The target is the outer-membrane lipoprotein LolB from Oceanospirillales.

Target sequence: MFSKVFIDIRPGPCLLVRACLLKGVQQMCRLLGAVRYWAGLSFLLVLAGCAGRAPLSQDVEQRSWQEHVEVMTVLDQWQLSGKLGVRTASEAGSATLEWEEQAGSYTVYLTGPFGQSLASIEGVPGHVVMTVPDEGVLMGPSLEALVYRQTGWVIPFRLLQYWVKGVPAPGEYADLQLNDMNRLQSLNQAGWTIAFDRFGVTSGYELPGRLKLQKGDIKVTLLVRRWQLSA

Starting minibinder sequence: RRRRRRELLEELVRRLFERLKELKKEDKEALKEEFKEFKDEVKDIFGDFDEDDKDLFMDIFFDVYFEEFDDDFDEILDLFLDFFDN

Folding the sequences together gives this model.
């Protein structure tokens, strides 16, 4: 597929052939027989590239999937406000989520349905502090471990930080599907099936408005209320 | 006054969900009609929503949805989100 490799060769419209017919080019062609062979090969590569450029004709503002992933992967400063719902075989719960990322440092606030604070989390890689009202402070190496200890829920926050941006987390994934706008629609990664929809644009970034995660009988729904970028 | 709007919104949402539980999940047209009537009722009572009203309504609806349904009922959530995406 050659739509993503844009060969920077711009042959003039039919004039390239006529330029080859003129004086100096003919003399050089004899001296550069191997170059003429390579030029012919390069011309075929350009044609193959042009044949693979159908996706580029759709939308001038739409990045290729690979460019989009590169742009979103380096986005490491953002705030997200939304609703988080979790279902298991035995229970269901919901919370308001306020989540801030700052180049690997993060803050997560979870608020219950009646406005009560459930947890306040601050973390850096390897060091996480969770404050739970009336229960005190918990410390540990991972946000996932502390949330599991407190709630019994498996929520893969450090993978989710990539999925909320509409891109795969680092590592292997499978069954990637893109929507009509060339953005992530679904993905299998780390044992989770993830679905993405309701994309919107914030500060020039295309971001999903809803994620649905499933692993076994655990279902997680994230509904994004607002994104804020470059805090 | 915001407390009164919150309480009334919550009551309206819970009554909607009581009505939706009486419908078959497969009857998508009945679901749409109930939600259309709900939207009209909300607009009659509250008029225009500002952004704080929309946030409050989203919080209430999502929390009641998660409380009231044992399984994902995506059609209802989709109908709600379409109401407030505009």
């Amino acid at each position: 597929m050659f739509s993503k490799v844009f060969i920077d060769i711009r042959p003039g419209p039919c004039l390239l052939v006529r330029a080859c017919l003129l004086k100096g080019v003919q003399q050089m062609c004899r001296l550069l027989g191997a170059v003429r062979y390579w030029a012919g090969l390069s011309f075929l590569l350009v044609l193959a590239g042009c044949a693979g450029r159908a996706p580029l004709s759709q939308d001038v503002e739409q990045r290729s999937w690979q460019e989009h992933v590169e742009v979103m992967t380096v986005l490491d400063q953002w705030q997200l406000s939304g609703k988080l719902g979790v279902r298991t075989a035995s229970e269901a719960g919901s919370a308001t989520l306020e989540w801030e990322e700052q180049a690997g440092s993060y803050t997560v606030y979870l608020t219950g349905p009646f406005g009560q604070s459930l947890a306040s989390i601050e973390g850096v890689p390897g060091h996480v502090v969770m404050t739970v009202p009336d229960e005190g402070v918990l410390m540990g190496p991972s946000l996932e471990a502390l949330v599991y200890r407190q709630t019994g829920w498996v929520i893969p926050f450090r993978l989710l930080q990539y999925w909320v941006k509409g891109v795969p987390a680092p590592g292997e994934y499978a069954d990637l599907q893109l929507n009509d706008m060339n953005r992530l629609q679904s993905l299998n990664q780390a044992g989770w099936t993830i679905a993405f929809d309701r994309f919107g644009v914030t500060s020039g970034y295309e971001l999903p408005g809803r994620l649905k995660l499933q692993k076994g009988d655990i279902k997680v729904t994230l509904l994004v209320r607002r994104w804020q970028l470059s805090a | 006054r915001r407390r009164r709007r919150r309480e009334l919104l919550e009551e309206l949402v819970r009554r909607l969900f009581e009505r939706l539980k009486e419908l078959k999940k497969e009857d998508k047209e009945a679901l749409k009609e109930e939600f259309k009537e709900f939207k009209d009722e909300v607009k009659d009572i509250f008029g225009d929503f500002d952004e704080d009203d929309k946030d409050l309504f989203m919080d209430i609806f999502f929390d009641v949805y998660f409380e009231e349904f044992d399984d994902d009922f995506d059609e209802i959530l989709d109908l709600f989100l379409d109401f407030f995406d505009n």

All structures and binding effects here are computed predictions, not experimental findings.

The first design changes binder Asp59 to Glu and Asp85 to Gln. Asp59 forms salt bridges with target Lys83 and Arg225, and Asp85 with target Arg198. Is this design predicted to outperform the starting binder?

Prediction: No, it does far worse, and no reliable bound arrangement emerges. The longer acid or the lost charge could be responsible. Neither change is kept.

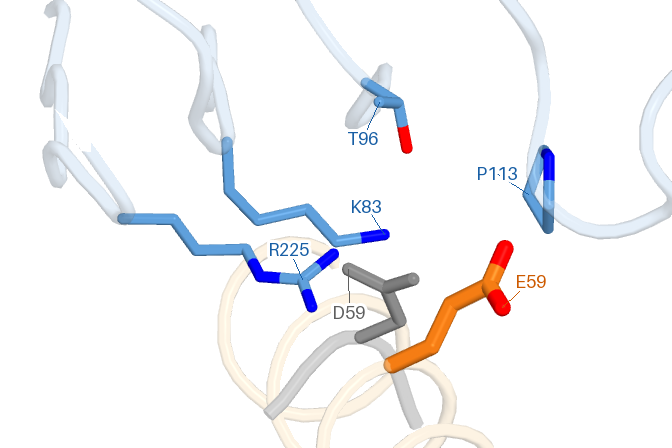
Asp59 to Glu, with the old side chain gray, the new one orange, and target Lys83, Thr96, Pro113 and Arg225 blue. Each close-up shows one of several predicted models, with close polar atoms joined by dashes; a bond that most other predictions lack is treated as absent in the text.

Binder Asp78, in helix 4, pairs with target Arg198 and Arg210 and has a backbone hydrogen bond to the former. Which way does Asp78 to Met shift predicted affinity?

Prediction: Sharply downward, so Asp78 stays. The binder's placement becomes uncertain, probably because a neutral side chain cannot balance those arginines.

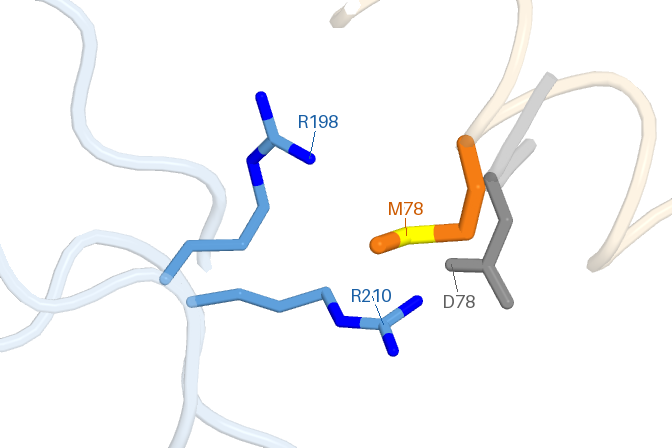
Asp78 to Met, beside target Arg198 and Arg210.

Binder Asp70, in a loop, makes a backbone hydrogen bond to target Arg87. Were the binder to carry Asp70 to Gly, how would it fare?

Prediction: Likely better, and this becomes the best design so far. Gly70 keeps the backbone bond. Binder Asp71 gains a hydrogen bond to target Thr221, while binder Phe69 loses its bond to Arg87. Glycine's flexibility may let the loop settle more comfortably.

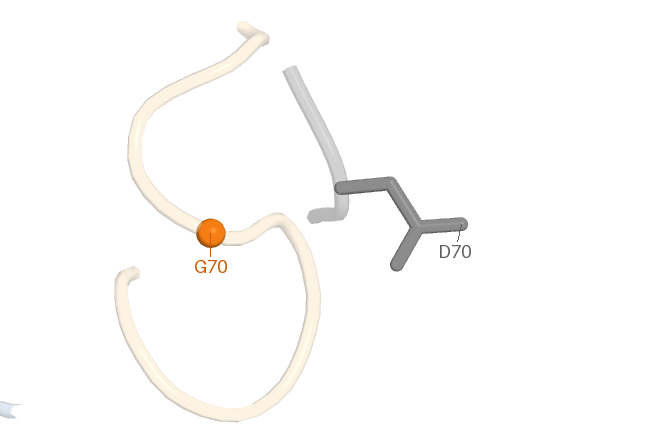
Asp70 to Gly, with the old binder laid onto the new pose and no target residue near enough to draw.

Binder Phe66, in helix 3, now rests against target Gly85, Val86, Ala92, Gly93 and Ser94. Is Phe66 to Asp expected to beat the best design so far?

Prediction: No, it falls far behind, with no dependable pose, and is discarded. These small strand residues offer a flat, uncharged surface, where burying an acid is probably costly.

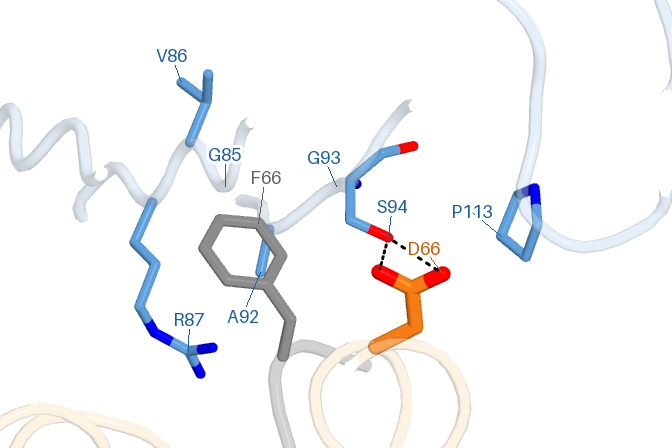
Phe66 to Asp, with target residues including Gly85, Val86, Gly93 and Ser94.

Binder Asp59 pairs with target Lys83 and Arg225, while binder Leu77 only grazes target Arg210 and Leu223. In which direction do Asp59 to Trp and Leu77 to Tyr together move computed affinity?

Prediction: Steeply downward, and both are dropped. No convincing complex forms. Lost charge pairing or added bulk could explain this, but the design cannot separate the two changes.

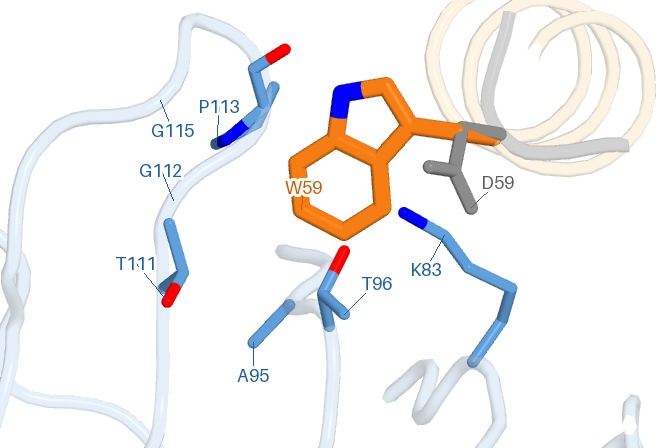
Asp59 to Trp, laid onto the earlier design's pose, near target residues including Lys83, Thr96 and Pro113.

Binder Phe66 still covers the target patch around Gly85 and Gly93. How would Phe66 to Trp fare against the best design so far?

Prediction: Likely better, and it is carried forward. Trp66 covers much the same patch, reaches target Thr221, hydrogen bonds to the backbone of target Val86 and Gly93, and makes a backbone bond to target Arg87. A large, mostly nonpolar side chain seems to suit this surface. The gain comes even though binder Gly70 and Asp71 lose hydrogen bonds, and binder Asp59 now lies against target Lys83 without a salt bridge.

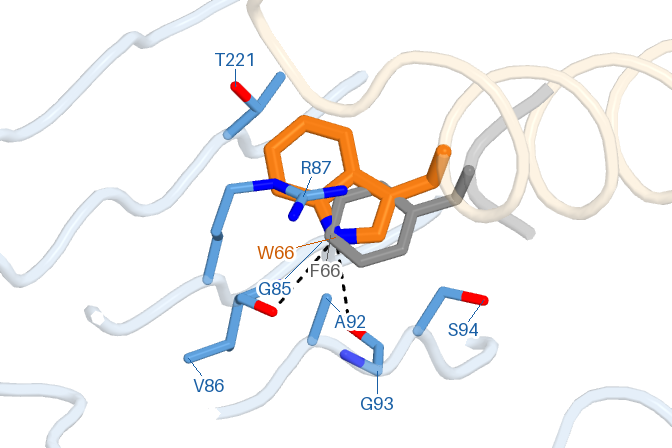
Phe66 to Trp, with target residues including Val86, Arg87, Gly93 and Thr221.

Besides touching target Lys83, binder Asp59 retains its salt bridge to target Arg225. Is Asp59 to Ser predicted to improve binding?

Prediction: No, it does far worse, so Asp59 remains. Ser59 touches and hydrogen bonds to Lys83, but the binder shifts. Its Asp55 pairs with Arg225, and its Asp78 loses the backbone bond to target Arg198. A neutral hydrogen bond appears a poor substitute for the charge pair.

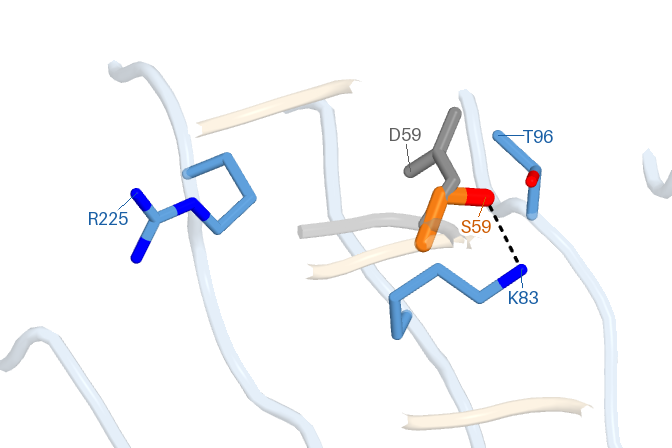
Asp59 to Ser, beside target Lys83, Thr96 and Arg225.

Binder Ile60, in helix 3, has no lasting contact with the target. Which way does Ile60 to Leu move modelled affinity?

Prediction: Downward, and the change is set aside. Leu60 makes no lasting contact either. Binder Glu67 and Asp74 gain contacts, while binder Asp78 loses its backbone bond to target Arg198. The contacts do not clearly explain the decline.

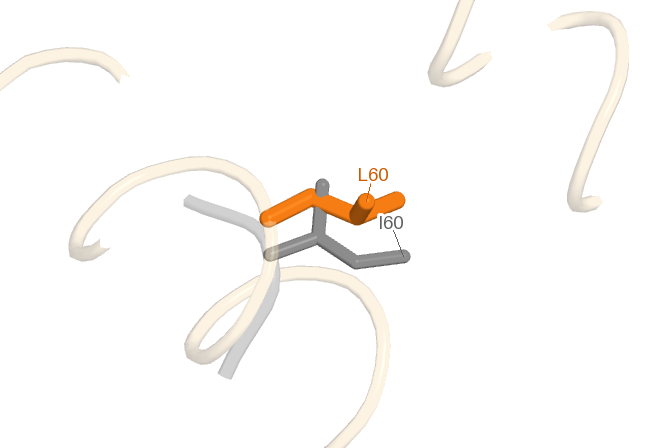
Ile60 to Leu, with no target residue near enough to draw.

Binder Gly70 now only brushes target Arg87. Were the binder to carry Gly70 to Tyr, how would it compare?

Prediction: Likely worse, so Gly70 stays. Tyr70 regains the backbone bond to Arg87 and lies against both it and target Ala92, while binder Trp66 loses its packing against target Gly93. Loop flexibility may matter more here than added contact.

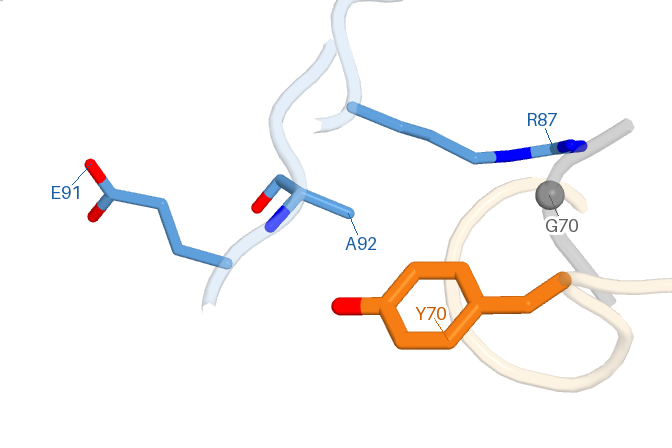
Gly70 to Tyr, beside target Arg87, Glu91 and Ala92.

Binder Leu12, in helix 1, makes no consistent target contact, whereas binder Trp66 covers the strand patch and hydrogen bonds to target Val86, Arg87 and Gly93. Are Leu12 to Ile and Trp66 to Met together expected to outperform the best design so far?

Prediction: Yes, and both are carried forward. Met66 sits against target Gly85, Val86 and Ser94 without tryptophan's hydrogen bonds. Binder Asp71 gains hydrogen bonds to target Lys219 and Thr221, and binder Asp74 gains a salt bridge to Lys219. A flexible nonpolar side chain may let the loop fit more closely, but neither change can be credited alone.

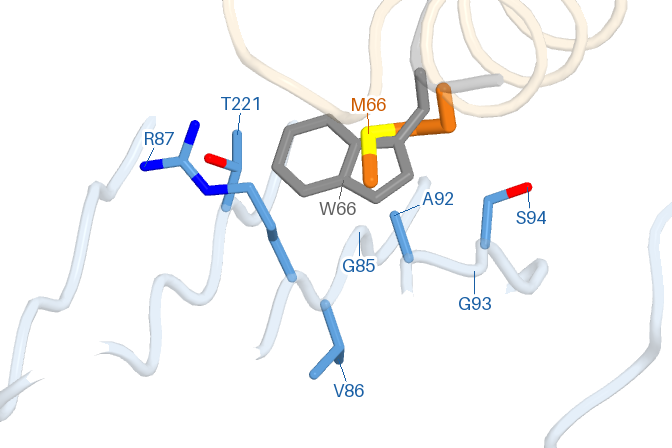
Trp66 to Met, with target residues including Gly85, Val86 and Ser94.

In this new background, binder Asp59 still touches target Lys83 and pairs with target Arg225. Where does Asp59 to Ser now send predicted affinity?

Prediction: Downward, and it is not kept. Ser59 hydrogen bonds to target Lys83 and Thr96 and touches target Pro113. However, binder Asp55 and Asp63 lose their salt bridges to target Arg226 and Lys83, respectively. Asp59 probably helps organize a wider network of charges.

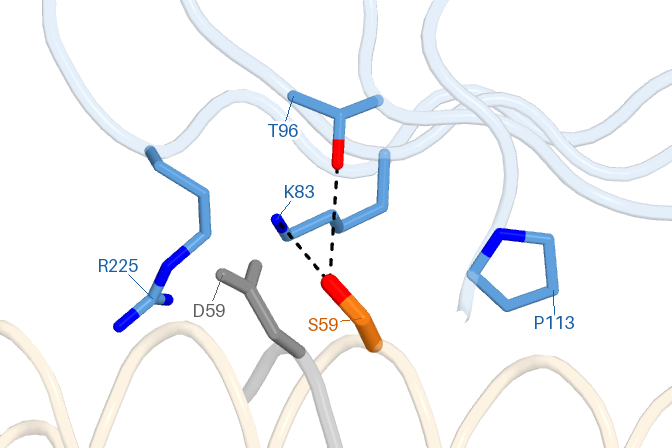
Asp59 to Ser, beside target Lys83, Thr96, Pro113 and Arg225.

Binder Leu77, in helix 4, lightly touches target Arg210 and Leu223. How would the binder fare with Leu77 to Tyr alone?

Prediction: Likely far worse, so Leu77 stays. Tyr77 touches the same residues just as lightly. Binder Asp55 and Met58 lose their packing against target Arg225, and binder Arg6 replaces binder Asp63 against target Pro113. The ring may disturb how the helices sit together, though the local contacts offer no explanation.

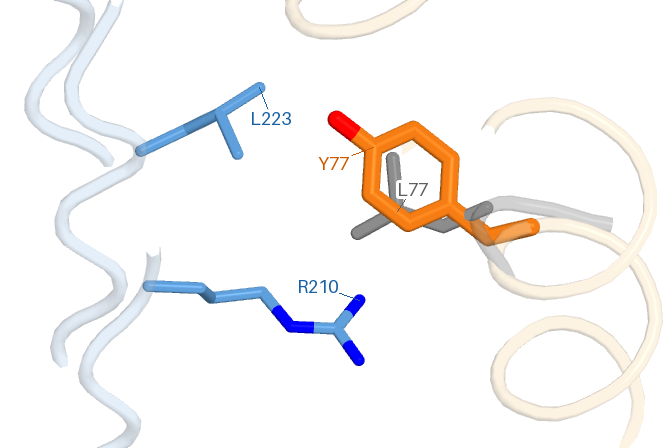
Leu77 to Tyr, beside target Arg210 and Leu223.

Binder Asp72, in the loop, forms a salt bridge with target Arg87, while binder Leu77 skims target Arg210 and Leu223. Are Asp72 to Gln and Leu77 to Ala predicted to improve on the best design so far?

Prediction: No, the pair does far worse and is dropped. The binder has no trustworthy placement. The cause could be the missing charge, a cavity left by the smaller side chain, or both.

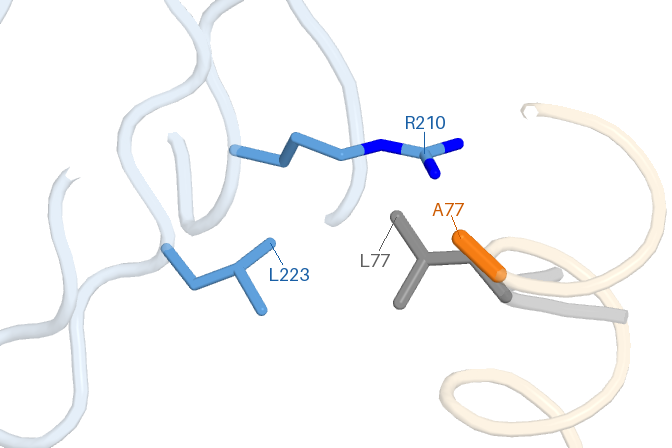
Leu77 to Ala, laid onto the earlier design's pose, beside target Arg210 and Leu223.

Binder Arg6, in helix 1, just reaches target Pro113. In which direction does Arg6 to Leu shift expected affinity?

Prediction: Downward, so Arg6 remains. Leu6 holds no stable target contact. Binder Asp55 switches from target Arg226 to Lys83, and binder Asp59 trades its salt bridge with target Arg225 for a hydrogen bond to target Thr96. The cost may arise indirectly from these rearranged pairs.

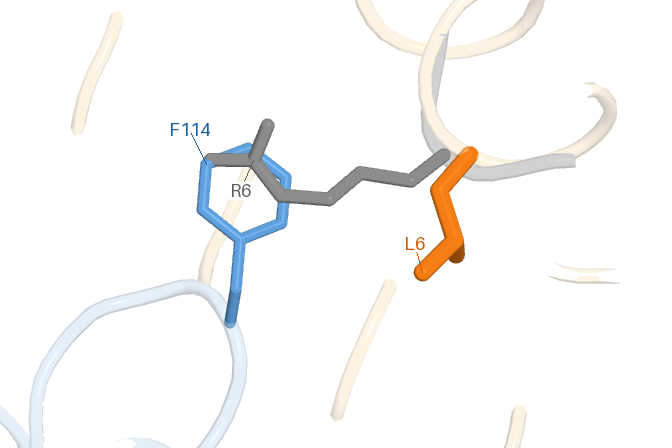
Arg6 to Leu, with the old binder laid onto the new pose, near target Phe114.

Binder Asp63, in helix 3, pairs with target Lys83, hydrogen bonds to target Ser94 and rests against target Pro113. Were the binder to carry Asp63 to Ser, how would it fare?

Prediction: Likely far worse, and Asp63 is retained. Ser63 scarcely reaches Ser94, and binder Asp55 and Asp59 lose their salt bridges to target Arg226 and Arg225, although Asp55 picks up Lys83. Serine probably lacks the charge and reach this position needs.

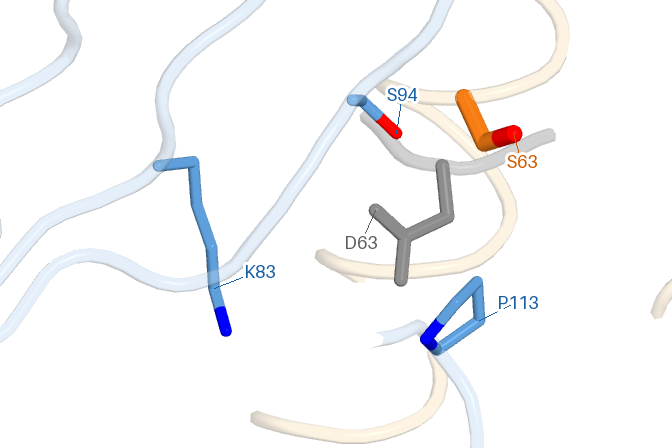
Asp63 to Ser, beside target Lys83, Ser94 and Pro113.

The best design overall carries Leu12 to Ile, Phe66 to Met and Asp70 to Gly. It is predicted to bind far better than the starting binder, with a confidently modelled interface.

Final sequence: RRRRRRELLEEIVRRLFERLKELKKEDKEALKEEFKEFKDEVKDIFGDFDEDDKDLFMDIFFDVYMEEFGDDFDEILDLFLDFFDN

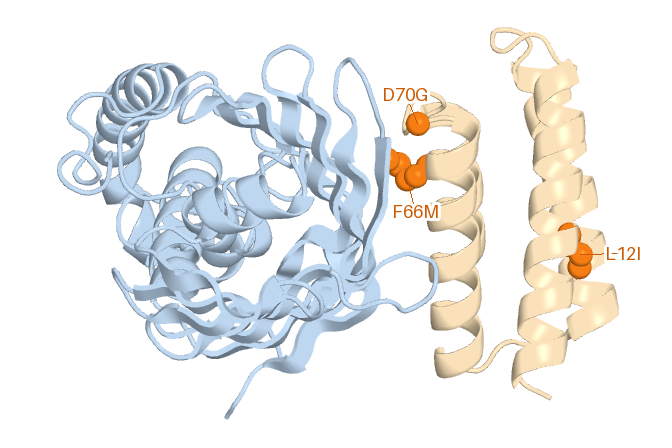
The whole final complex, with the target pale blue, the binder pale orange, and side chains that differ from the start as orange spheres.

What does this target want from a binder? The predictions favor acidic side chains around a nonpolar center. In binder helix 3, Asp55, Asp59 and Asp63 meet target Arg226, Arg225 and Lys83. Binder Asp71, Asp72 and Asp74 engage target Lys219, Arg87 and Lys212. Binder Asp78, Asp82 and Asp85 gather around target Arg198, with Asp78 also reaching target Arg210. Single changes support the acids at 59, 63 and 78 most directly.

Binder Met58, Phe62 and Leu81 supply nonpolar packing, though none is varied here. At binder position 66, the predictions favor a sizeable nonpolar side chain over the target's flat strands: Trp, or Met alongside Ile12. They also favor Gly at 70 and keeping Arg6, Ile60 and Leu77, despite how little these touch the target. They disfavor neutralizing the paired acids, placing an acid at 66, and putting a bulky tyrosine at 70 or 77.